Scientist: The target is an arginase family protein from Veillonella magna, with this sequence: MRILFTSNSREKIDPKRVVIVGARDLDGGEVMLLRKHGVTVYTMEEVELYGIQHVIQEAMQYLEKVSPCIHISFDMDAIDPSEAPGTGTPVRGGLTYREAHFIMKYISTYGPLITSLEVVEVNPILDFQNKTGELAVEFIESFFGKRIMYSSEIDELI

The starting design is a 67-residue minibinder: MEEEEQEIIVRLRDDGRGKTYLLRIRATVDEGTFRWVVKSVELIKASGDDDDDLDARLLRRLRRLIQ

Folding the sequences together gives this model.
């Protein structure tokens, strides 16, 4: 349950060029492997302590330094089940709708460095009532410049 | 002030159905607003089931981004 930022390389993923944001259900084995490989992880506890703005700013500043191309993998399971319900056992304490939109808008300001975007765990039934699939498209729209109010001062502050 | 077009590959993955939608989005970054300005949206591939009307709805919605 996380958003993954990686170097856009398919041959070999360098764990030191991986950043995970929004992790909230890691077991001891997972923690050990992430630390062993030097993966940068911001859990929901870092989000709680510092806020999503600080976390994503720090993550992107790091990625910009270590990678020429950035791939974004957005897992819909990172969103709190109250806003993106699934069929399995929900894990509380996920990202809010507004936090996810902020993430998409913020990472988009890194422009040419972002070369690919993946949204995963879109509703297993992709029909006309697919709220999770519609939500995924909303986040993609936000990345590509859709705003509540265009030409707002908020765009200039981000 | 014409910016060079960038290509962004967008993948939507439905792990439950084993279906993937692969899009090529061409866009520029507006220097004044730092927002992407979409120029085209192309469906490259939809792996899996060919009879899914969802592809048309998703593509139509994303194409509304074109300016």
């Amino acid at each position: 349950m996380r958003i993954l930022f990686t170097s856009n390389s398919r041959e070999k993923i360098d764990p030191k060029r991986v950043v995970i944001v929004g992790a909230r259900d890691l077991d001891g084995g997972e923690v050990m492997l992430l630390r062993k490989h030097g993966v940068t992880v911001y859990t929901m506890e870092e989000v709680e302590l510092y806020g999503i703005q600080h976390v994503i700013q720090e993550a992107m500043q790091y990625l910009e330094k270590v990678s020429p191309c950035i791939h974004i993998s957005f897992d819909m399971d990172a969103i709190d089940p109250s806003e993106a319900p699934g069929t399995g056992t929900p894990v509380r304490g996920g990202l809010t709708y507004r936090e996810a939109h902020f993430i998409m808008k913020y990472i988009s300001t890194y422009g040419p460095l972002i070369t690919s975007l993946e949204v995963v765990e879109v509703n297993p039934i992709l029909d006309f009532q697919n709220k999770t699939g519609e939500l995924a498209v909303e986040f993609i729209e936000s990345f590509f410049g859709k705003r509540i109010m265009y030409s707002s001062e908020i765009d200039e502050l981000i | 002030m014409e910016e060079e077009e960038q290509e962004i590959i967008v993948r939507l993955r439905d792990d439950g159905r084993g279906k993937t939608y692969l899009l090529r989005i061409r866009a520029t970054v507006d220097e004044g607003t730092f927002r992407w300005v979409v120029k085209s949206v192309e469906l490259i591939k939809a792996s899996g089931d060919d009879d899914d009307d969802l592809d048309a709805r998703l593509l139509r919605r994303l194409r509304r981004l074109i300016q």

Where does it sit?

Colleague: Its first strand pairs with the target strand around Leu117 and Val119, while its other strands and its helix gather around the target helix carrying Val137, Glu141 and Phe144. Residues numbered above 100 are always the target's. All structures and outcomes here come from prediction, not measurement, and real binding may differ.

Scientist: Taking that design as the baseline, is R13K+L54F something I'd regret ordering?

Colleague: Not really; predicted binding is unchanged. On the binder's first strand, Lys13 keeps arginine's backbone hydrogen bonds but loses the salt bridge to Glu118. In its helix, Phe54 reaches Gly133, where leucine had no steady partner. These changes may be minor, or may cancel.

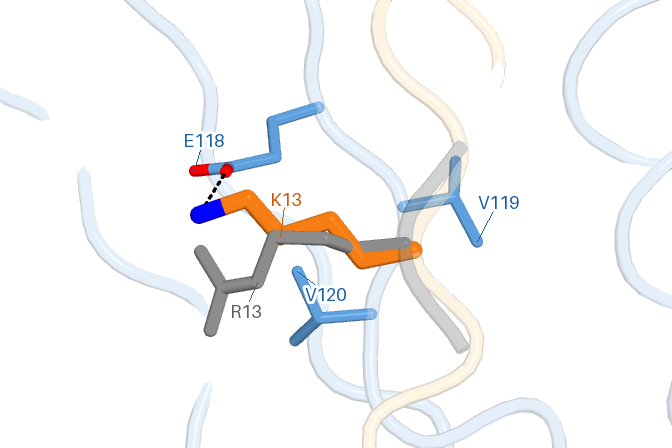
R13K beside target Glu118, Val119 and Val120, with the old side chain gray, the new one orange and target residues blue. Dashes in these pictures mark polar contacts in a single prediction; the text counts only contacts that most of the models share.

Scientist: What would you expect R11M+R61Q to do to binding strength?

Colleague: Probably nothing. The binder's Met11 preserves the strand pairing and removes a positive charge near the target's Arg10. In the binder helix, Gln61 still touches Val137 but gives up the Glu141 salt bridge. Easing a repulsion could offset losing an attraction.

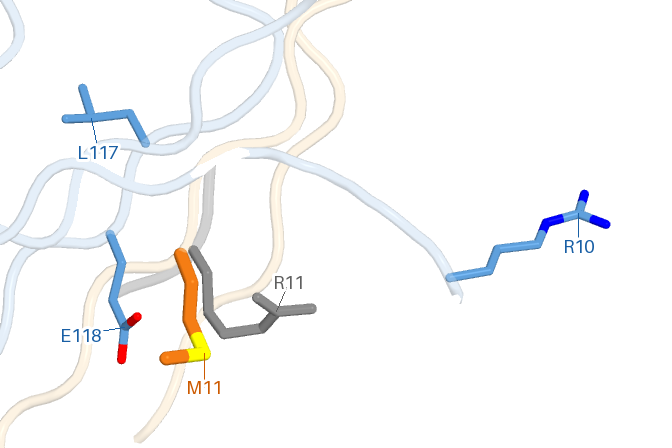
R11M near target Arg10, Leu117 and Glu118.

Scientist: Would R11I strengthen the binder's grip?

Colleague: No, modelled binding stays roughly where it was. Like arginine, isoleucine lies against Glu118 and bonds through its backbone to Leu117 and Val119. Removing the charge alone brings no evident benefit.

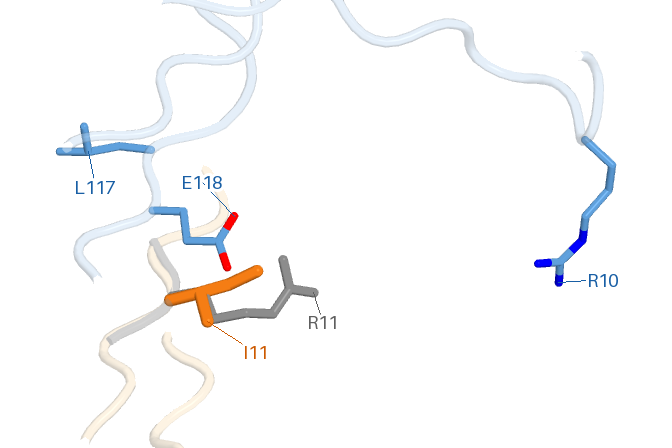
R11I with target Arg10, Leu117 and Glu118.

Scientist: Would the L65V variant bind less well than the baseline?

Colleague: Yes, less well, the prediction says. Near the end of the binder helix, both side chains touch Glu141. Valine is shorter and less suited to helices, which may explain the drop. The binder's Ile8 also loses contact with Phe143.

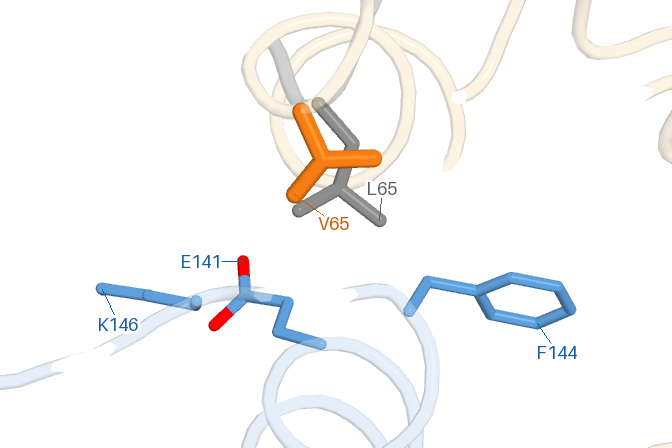
L65V near target Glu141, Phe144 and Lys146.

Scientist: Would I regret ordering R61K?

Colleague: Not really; computed binding holds steady. Lysine reproduces arginine's packing on Val137 and its salt bridge to Glu141, and the binder's Arg57 picks up a bridge to Glu134. Either positive side chain seems adequate here.

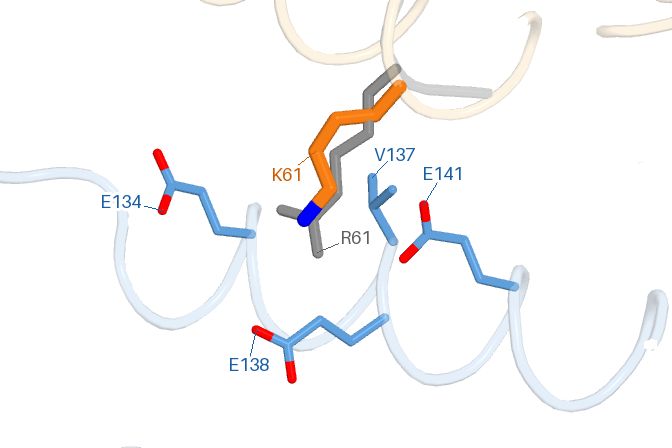
R61K alongside target Glu134, Val137, Glu138 and Glu141.

Scientist: What should L12W+R13K do to binding, if anything?

Colleague: Probably nothing. The binder's Leu12 rests on Val119 and Ile140. Tryptophan reaches Gly133, Ala136 and Val137 instead and hydrogen-bonds to Glu121, while Lys13 retains the Glu118 salt bridge. One nonpolar contact patch apparently substitutes for another.

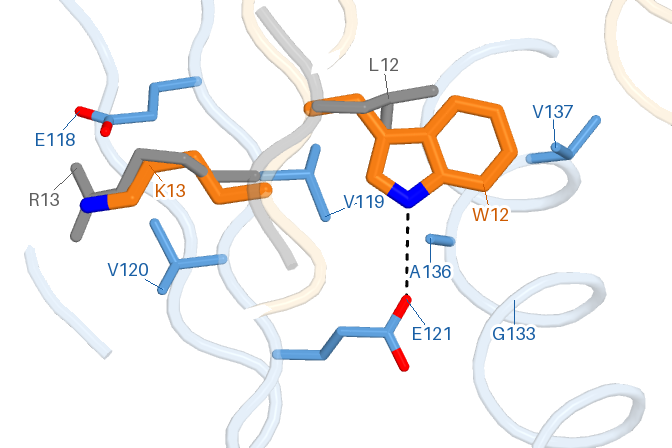
L12W+R13K among target Glu118, Val119, Glu121, Gly133, Ala136 and Val137.

Scientist: Would R11Y tighten the grip?

Colleague: No, predicted binding is much the same. Tyrosine keeps the backbone bonds and the contact with Glu118, just as methionine and isoleucine do. Binder position 11 seems to contribute mainly through its backbone.

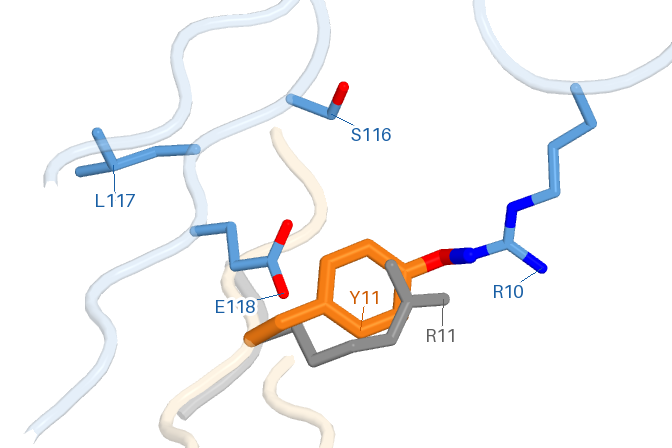
R11Y near target Arg10, Ser116, Leu117 and Glu118.

Scientist: Would L54M+L62D bind less well than the baseline?

Colleague: Yes, far less well in the model, which can no longer place the binder reliably. In the binder helix, Leu54 has no steady partner, whereas Leu62 covers Val137 and Ile140. Putting aspartate on that greasy patch, near negative Glu141, is the likelier cause, though the edits aren't separated.

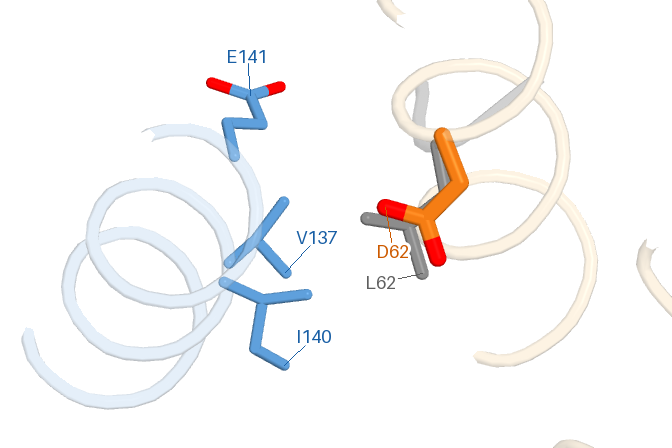
L62D with target Val137, Ile140 and Glu141.

Scientist: Is L12S an order I'd regret?

Colleague: Probably; predicted binding gets worse. Serine only grazes Val119 and Val122, giving up leucine's packing on Val119 and Ile140. The binder's Ile9 also loses its backbone bond to Thr115. A small polar side chain probably leaves this hydrophobic spot underfilled.

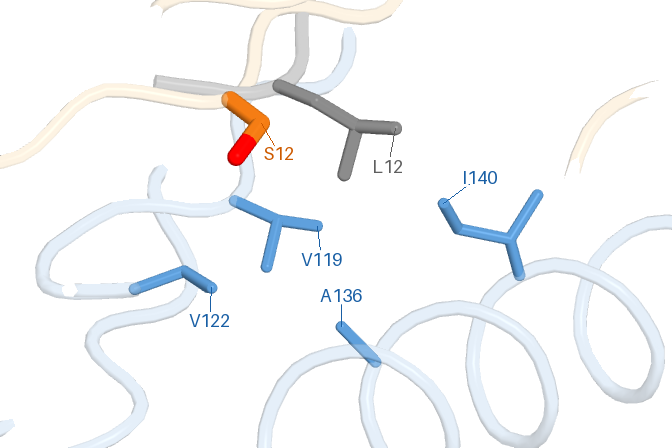
L12S near target Val119, Val122, Ala136 and Ile140.

Scientist: What effect do you expect from R17M?

Colleague: Probably none on binding. In the loop after the binder's first strand, arginine leans on Pro124, while methionine just brushes Asn123 and Asn130. That peripheral arginine contact looks dispensable.

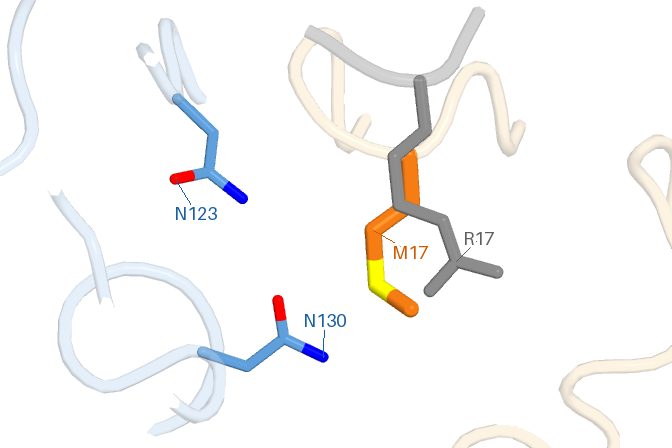
R17M near target Asn123 and Asn130, with the old binder laid onto the new pose.

Scientist: Would F34K+L54Q strengthen the grip?

Colleague: Yes, it is predicted to strengthen binding, and this variant becomes the baseline. Gln54 in the binder helix meets Gln129, where leucine had no lasting contact. Lys34, on the binder's third strand, skims Ser108 and Thr109 as phenylalanine did. Elsewhere, the binder's Asp15 gains a backbone bond to Glu121 and its Arg35 reaches Tyr150. Polar residues may suit these polar margins, but neither edit can be credited alone.

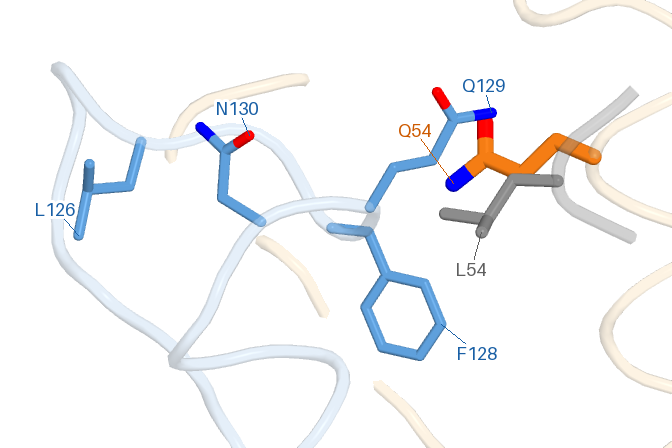
L54Q beside target Leu126, Phe128, Gln129 and Asn130.

Scientist: Would R35K bind less well than this new baseline?

Colleague: Yes, computed binding falls. On the binder's third strand, arginine lies along Gly145, Arg147 and Tyr150 and forms a salt bridge with Asp155. Lysine keeps the bridge but loses those packing partners, suggesting that charge alone isn't enough.

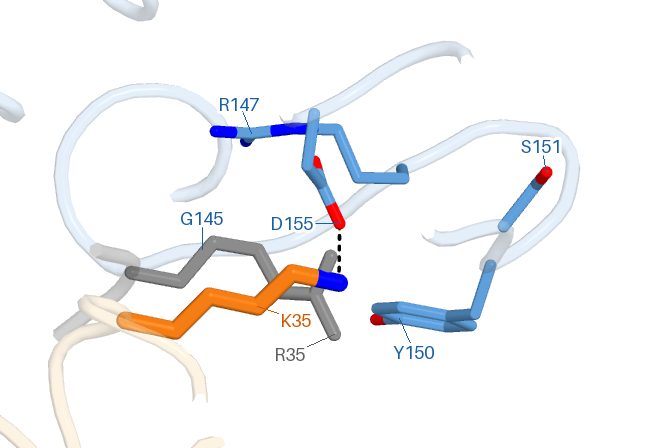
R35K with target Gly145, Arg147, Tyr150 and Asp155.

Scientist: Would I be sorry to have ordered L12N?

Colleague: Probably; predicted binding gets far worse. In this baseline the binder's Leu12 sits against Val119 and Phe128, whereas asparagine hardly reaches Val122. The binder shifts, losing its backbone bond to Thr115 and the contact between its Val10 and Phe144. As with serine, a polar group seems a poor replacement for a hydrophobic anchor.

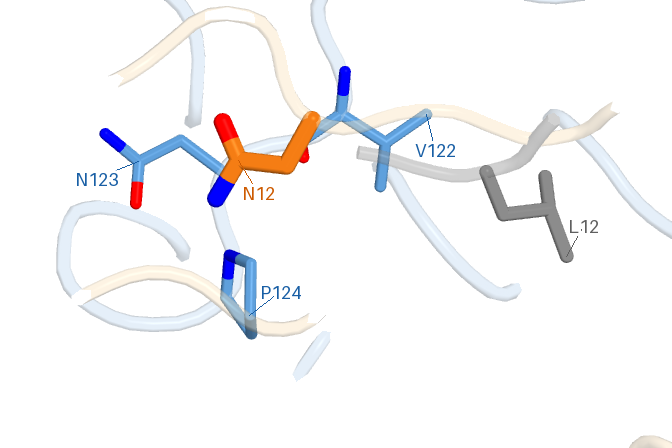
L12N near target Val122, Asn123 and Pro124, with the old binder laid onto the new pose.

Scientist: What would V29P+R35L do to binding strength?

Colleague: Probably nothing, so the baseline stays. On the binder's second strand, Pro29 settles against Pro112, where valine merely brushed Gly111. Leu35 loses the Asp155 salt bridge but still covers Gly145, Arg147 and Tyr150. Together with the lysine result, that suggests packing outweighs charge at position 35, although the proline could be compensating.

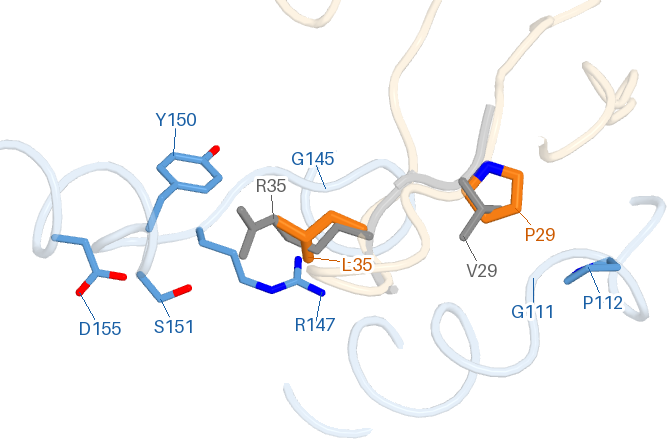
V29P+R35L with target Gly111, Pro112, Gly145, Arg147, Tyr150 and Asp155.

Scientist: Would V10Y+L12I give a firmer grip?

Colleague: No, the modelled grip is far weaker, with no trustworthy binding arrangement. Both residues point from the binder's first strand into hydrophobic surface, Val10 toward Leu117 and Phe144, and Leu12 toward Val119 and Phe128. Tyrosine may be too bulky, or isoleucine may branch in the wrong place; this pair can't distinguish them.

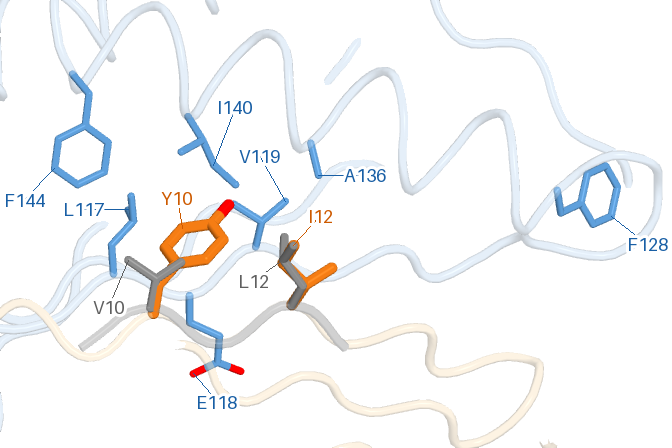
V10Y+L12I among target Leu117, Val119, Phe128, Ile140 and Phe144.

Scientist: Would R61K bind less well when made on the current baseline?

Colleague: Yes, this time the prediction is weaker binding. The binder's Arg61 now forms salt bridges with both Glu134 and Glu141, and lysine keeps only the Val137 contact. On the starting design, lysine preserved the bridge arginine made. Arginine's broad charged tip seems to matter once it spans both glutamates.

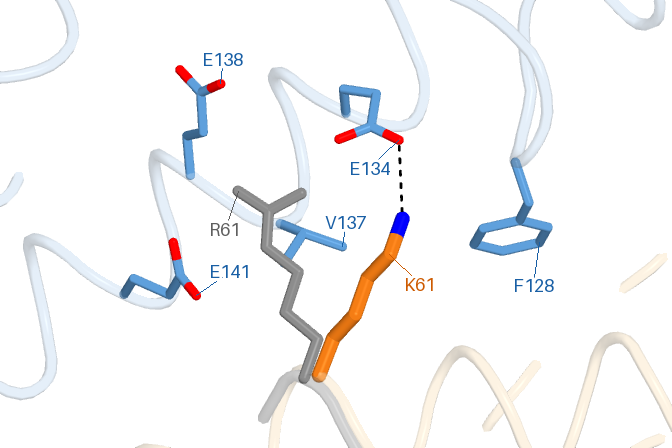
R61K near target Glu134, Val137, Glu138 and Glu141.

Scientist: And would I regret ordering L65V on this baseline?

Colleague: Probably; computed binding worsens again. Valine touches Glu141 just as leucine does, so the contacts don't explain it. Shorter reach or a less stable binder helix remains plausible.

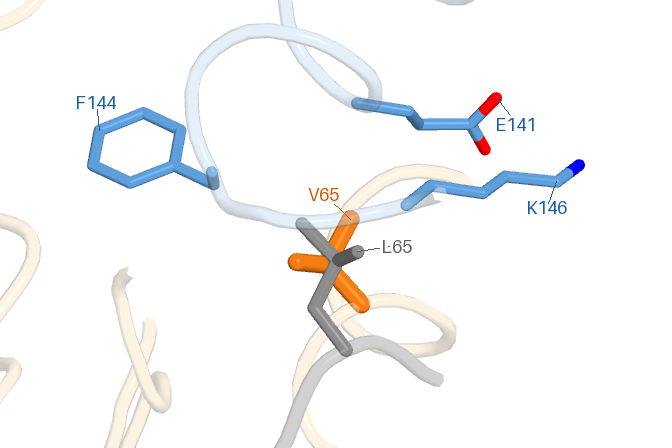
L65V beside target Glu141, Phe144 and Lys146.

Scientist: What do you expect W36F to do to binding?

Colleague: Probably strengthen it, making this the new baseline. On the binder's third strand, phenylalanine retains tryptophan's packing against Ser108, Gly111, Phe143 and Phe144, without the hydrogen bond to the Ser108 backbone. The binder's Gln6 trades its Pro112 contact for a hydrogen bond to the Gly111 backbone, and its Ile8 reaches Ser116. The smaller ring may let these neighbors settle better.

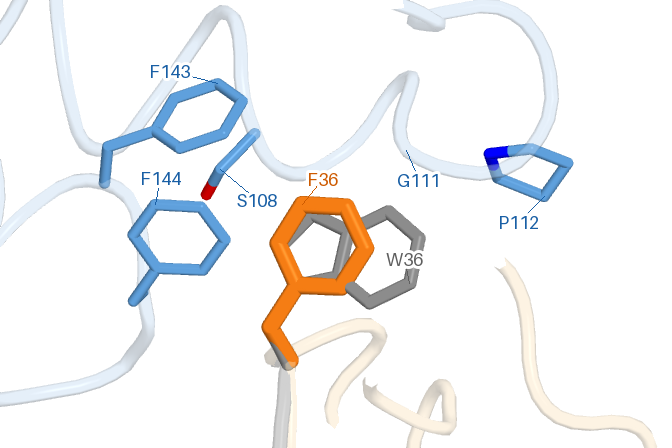
W36F against target Ser108, Gly111, Phe143 and Phe144.

Scientist: Would D14I strengthen the grip?

Colleague: Yes, predicted binding improves, and the edit is kept. At the end of the binder's first strand, aspartate makes only glancing contact with Glu121, another negative residue. Isoleucine rests on Val122 and Pro124. The binder's Asp15 gains a backbone bond to Val122, while its Arg13 loses one to Glu121. A strand-favoring, nonpolar side chain plausibly suits this patch better.

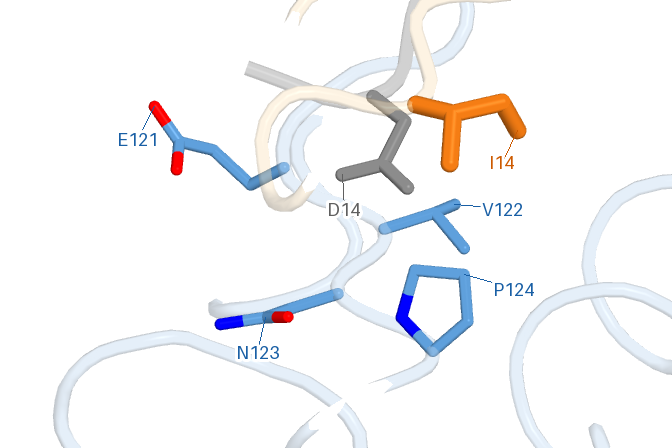
D14I with target Glu121, Val122, Asn123 and Pro124.

Scientist: Which design is best overall?

Colleague: The one carrying D14I+F34K+W36F+L54Q, predicted to bind far better than the start, with a confidently modelled interface: MEEEEQEIIVRLRIDGRGKTYLLRIRATVDEGTKRFVVKSVELIKASGDDDDDQDARLLRRLRRLIQ

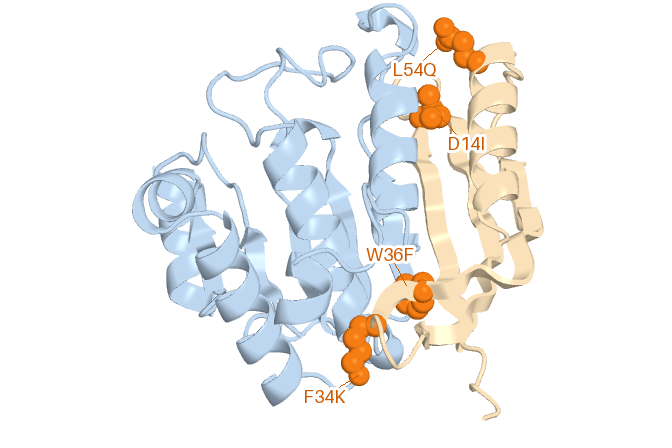
The whole final complex, with the target pale blue, the binder pale orange and side chains that differ from the start as orange spheres.

Scientist: So what does this target want from a binder?

Colleague: The predictions favor a binder strand paired backbone to backbone with the target from Thr115 to Val122, supported by hydrophobic side chains. On the binder, that means keeping Val10 against Phe144, leucine at 12 against Val119, and isoleucine at 14 on Val122 and Pro124. Positions 11 and 13 tolerate the substitutions tried, apparently because their backbones do much of the work.

On the binder's third strand, they favor phenylalanine over tryptophan at 36, beside Phe143 and Phe144, and a side chain at 35 that covers Gly145, Arg147 and Tyr150. In its helix, they favor leucines at 62 and 65, with arginine at 61 spanning Glu134 and Glu141. Polar Lys34 and Gln54 are favored at the margins, as a pair.

They argue against small polar residues at binder position 12, valine at 65, and lysine at 35 or, in the improved design, at 61. Aspartate at 62 and tyrosine at 10 also look risky, though each appears only alongside another edit.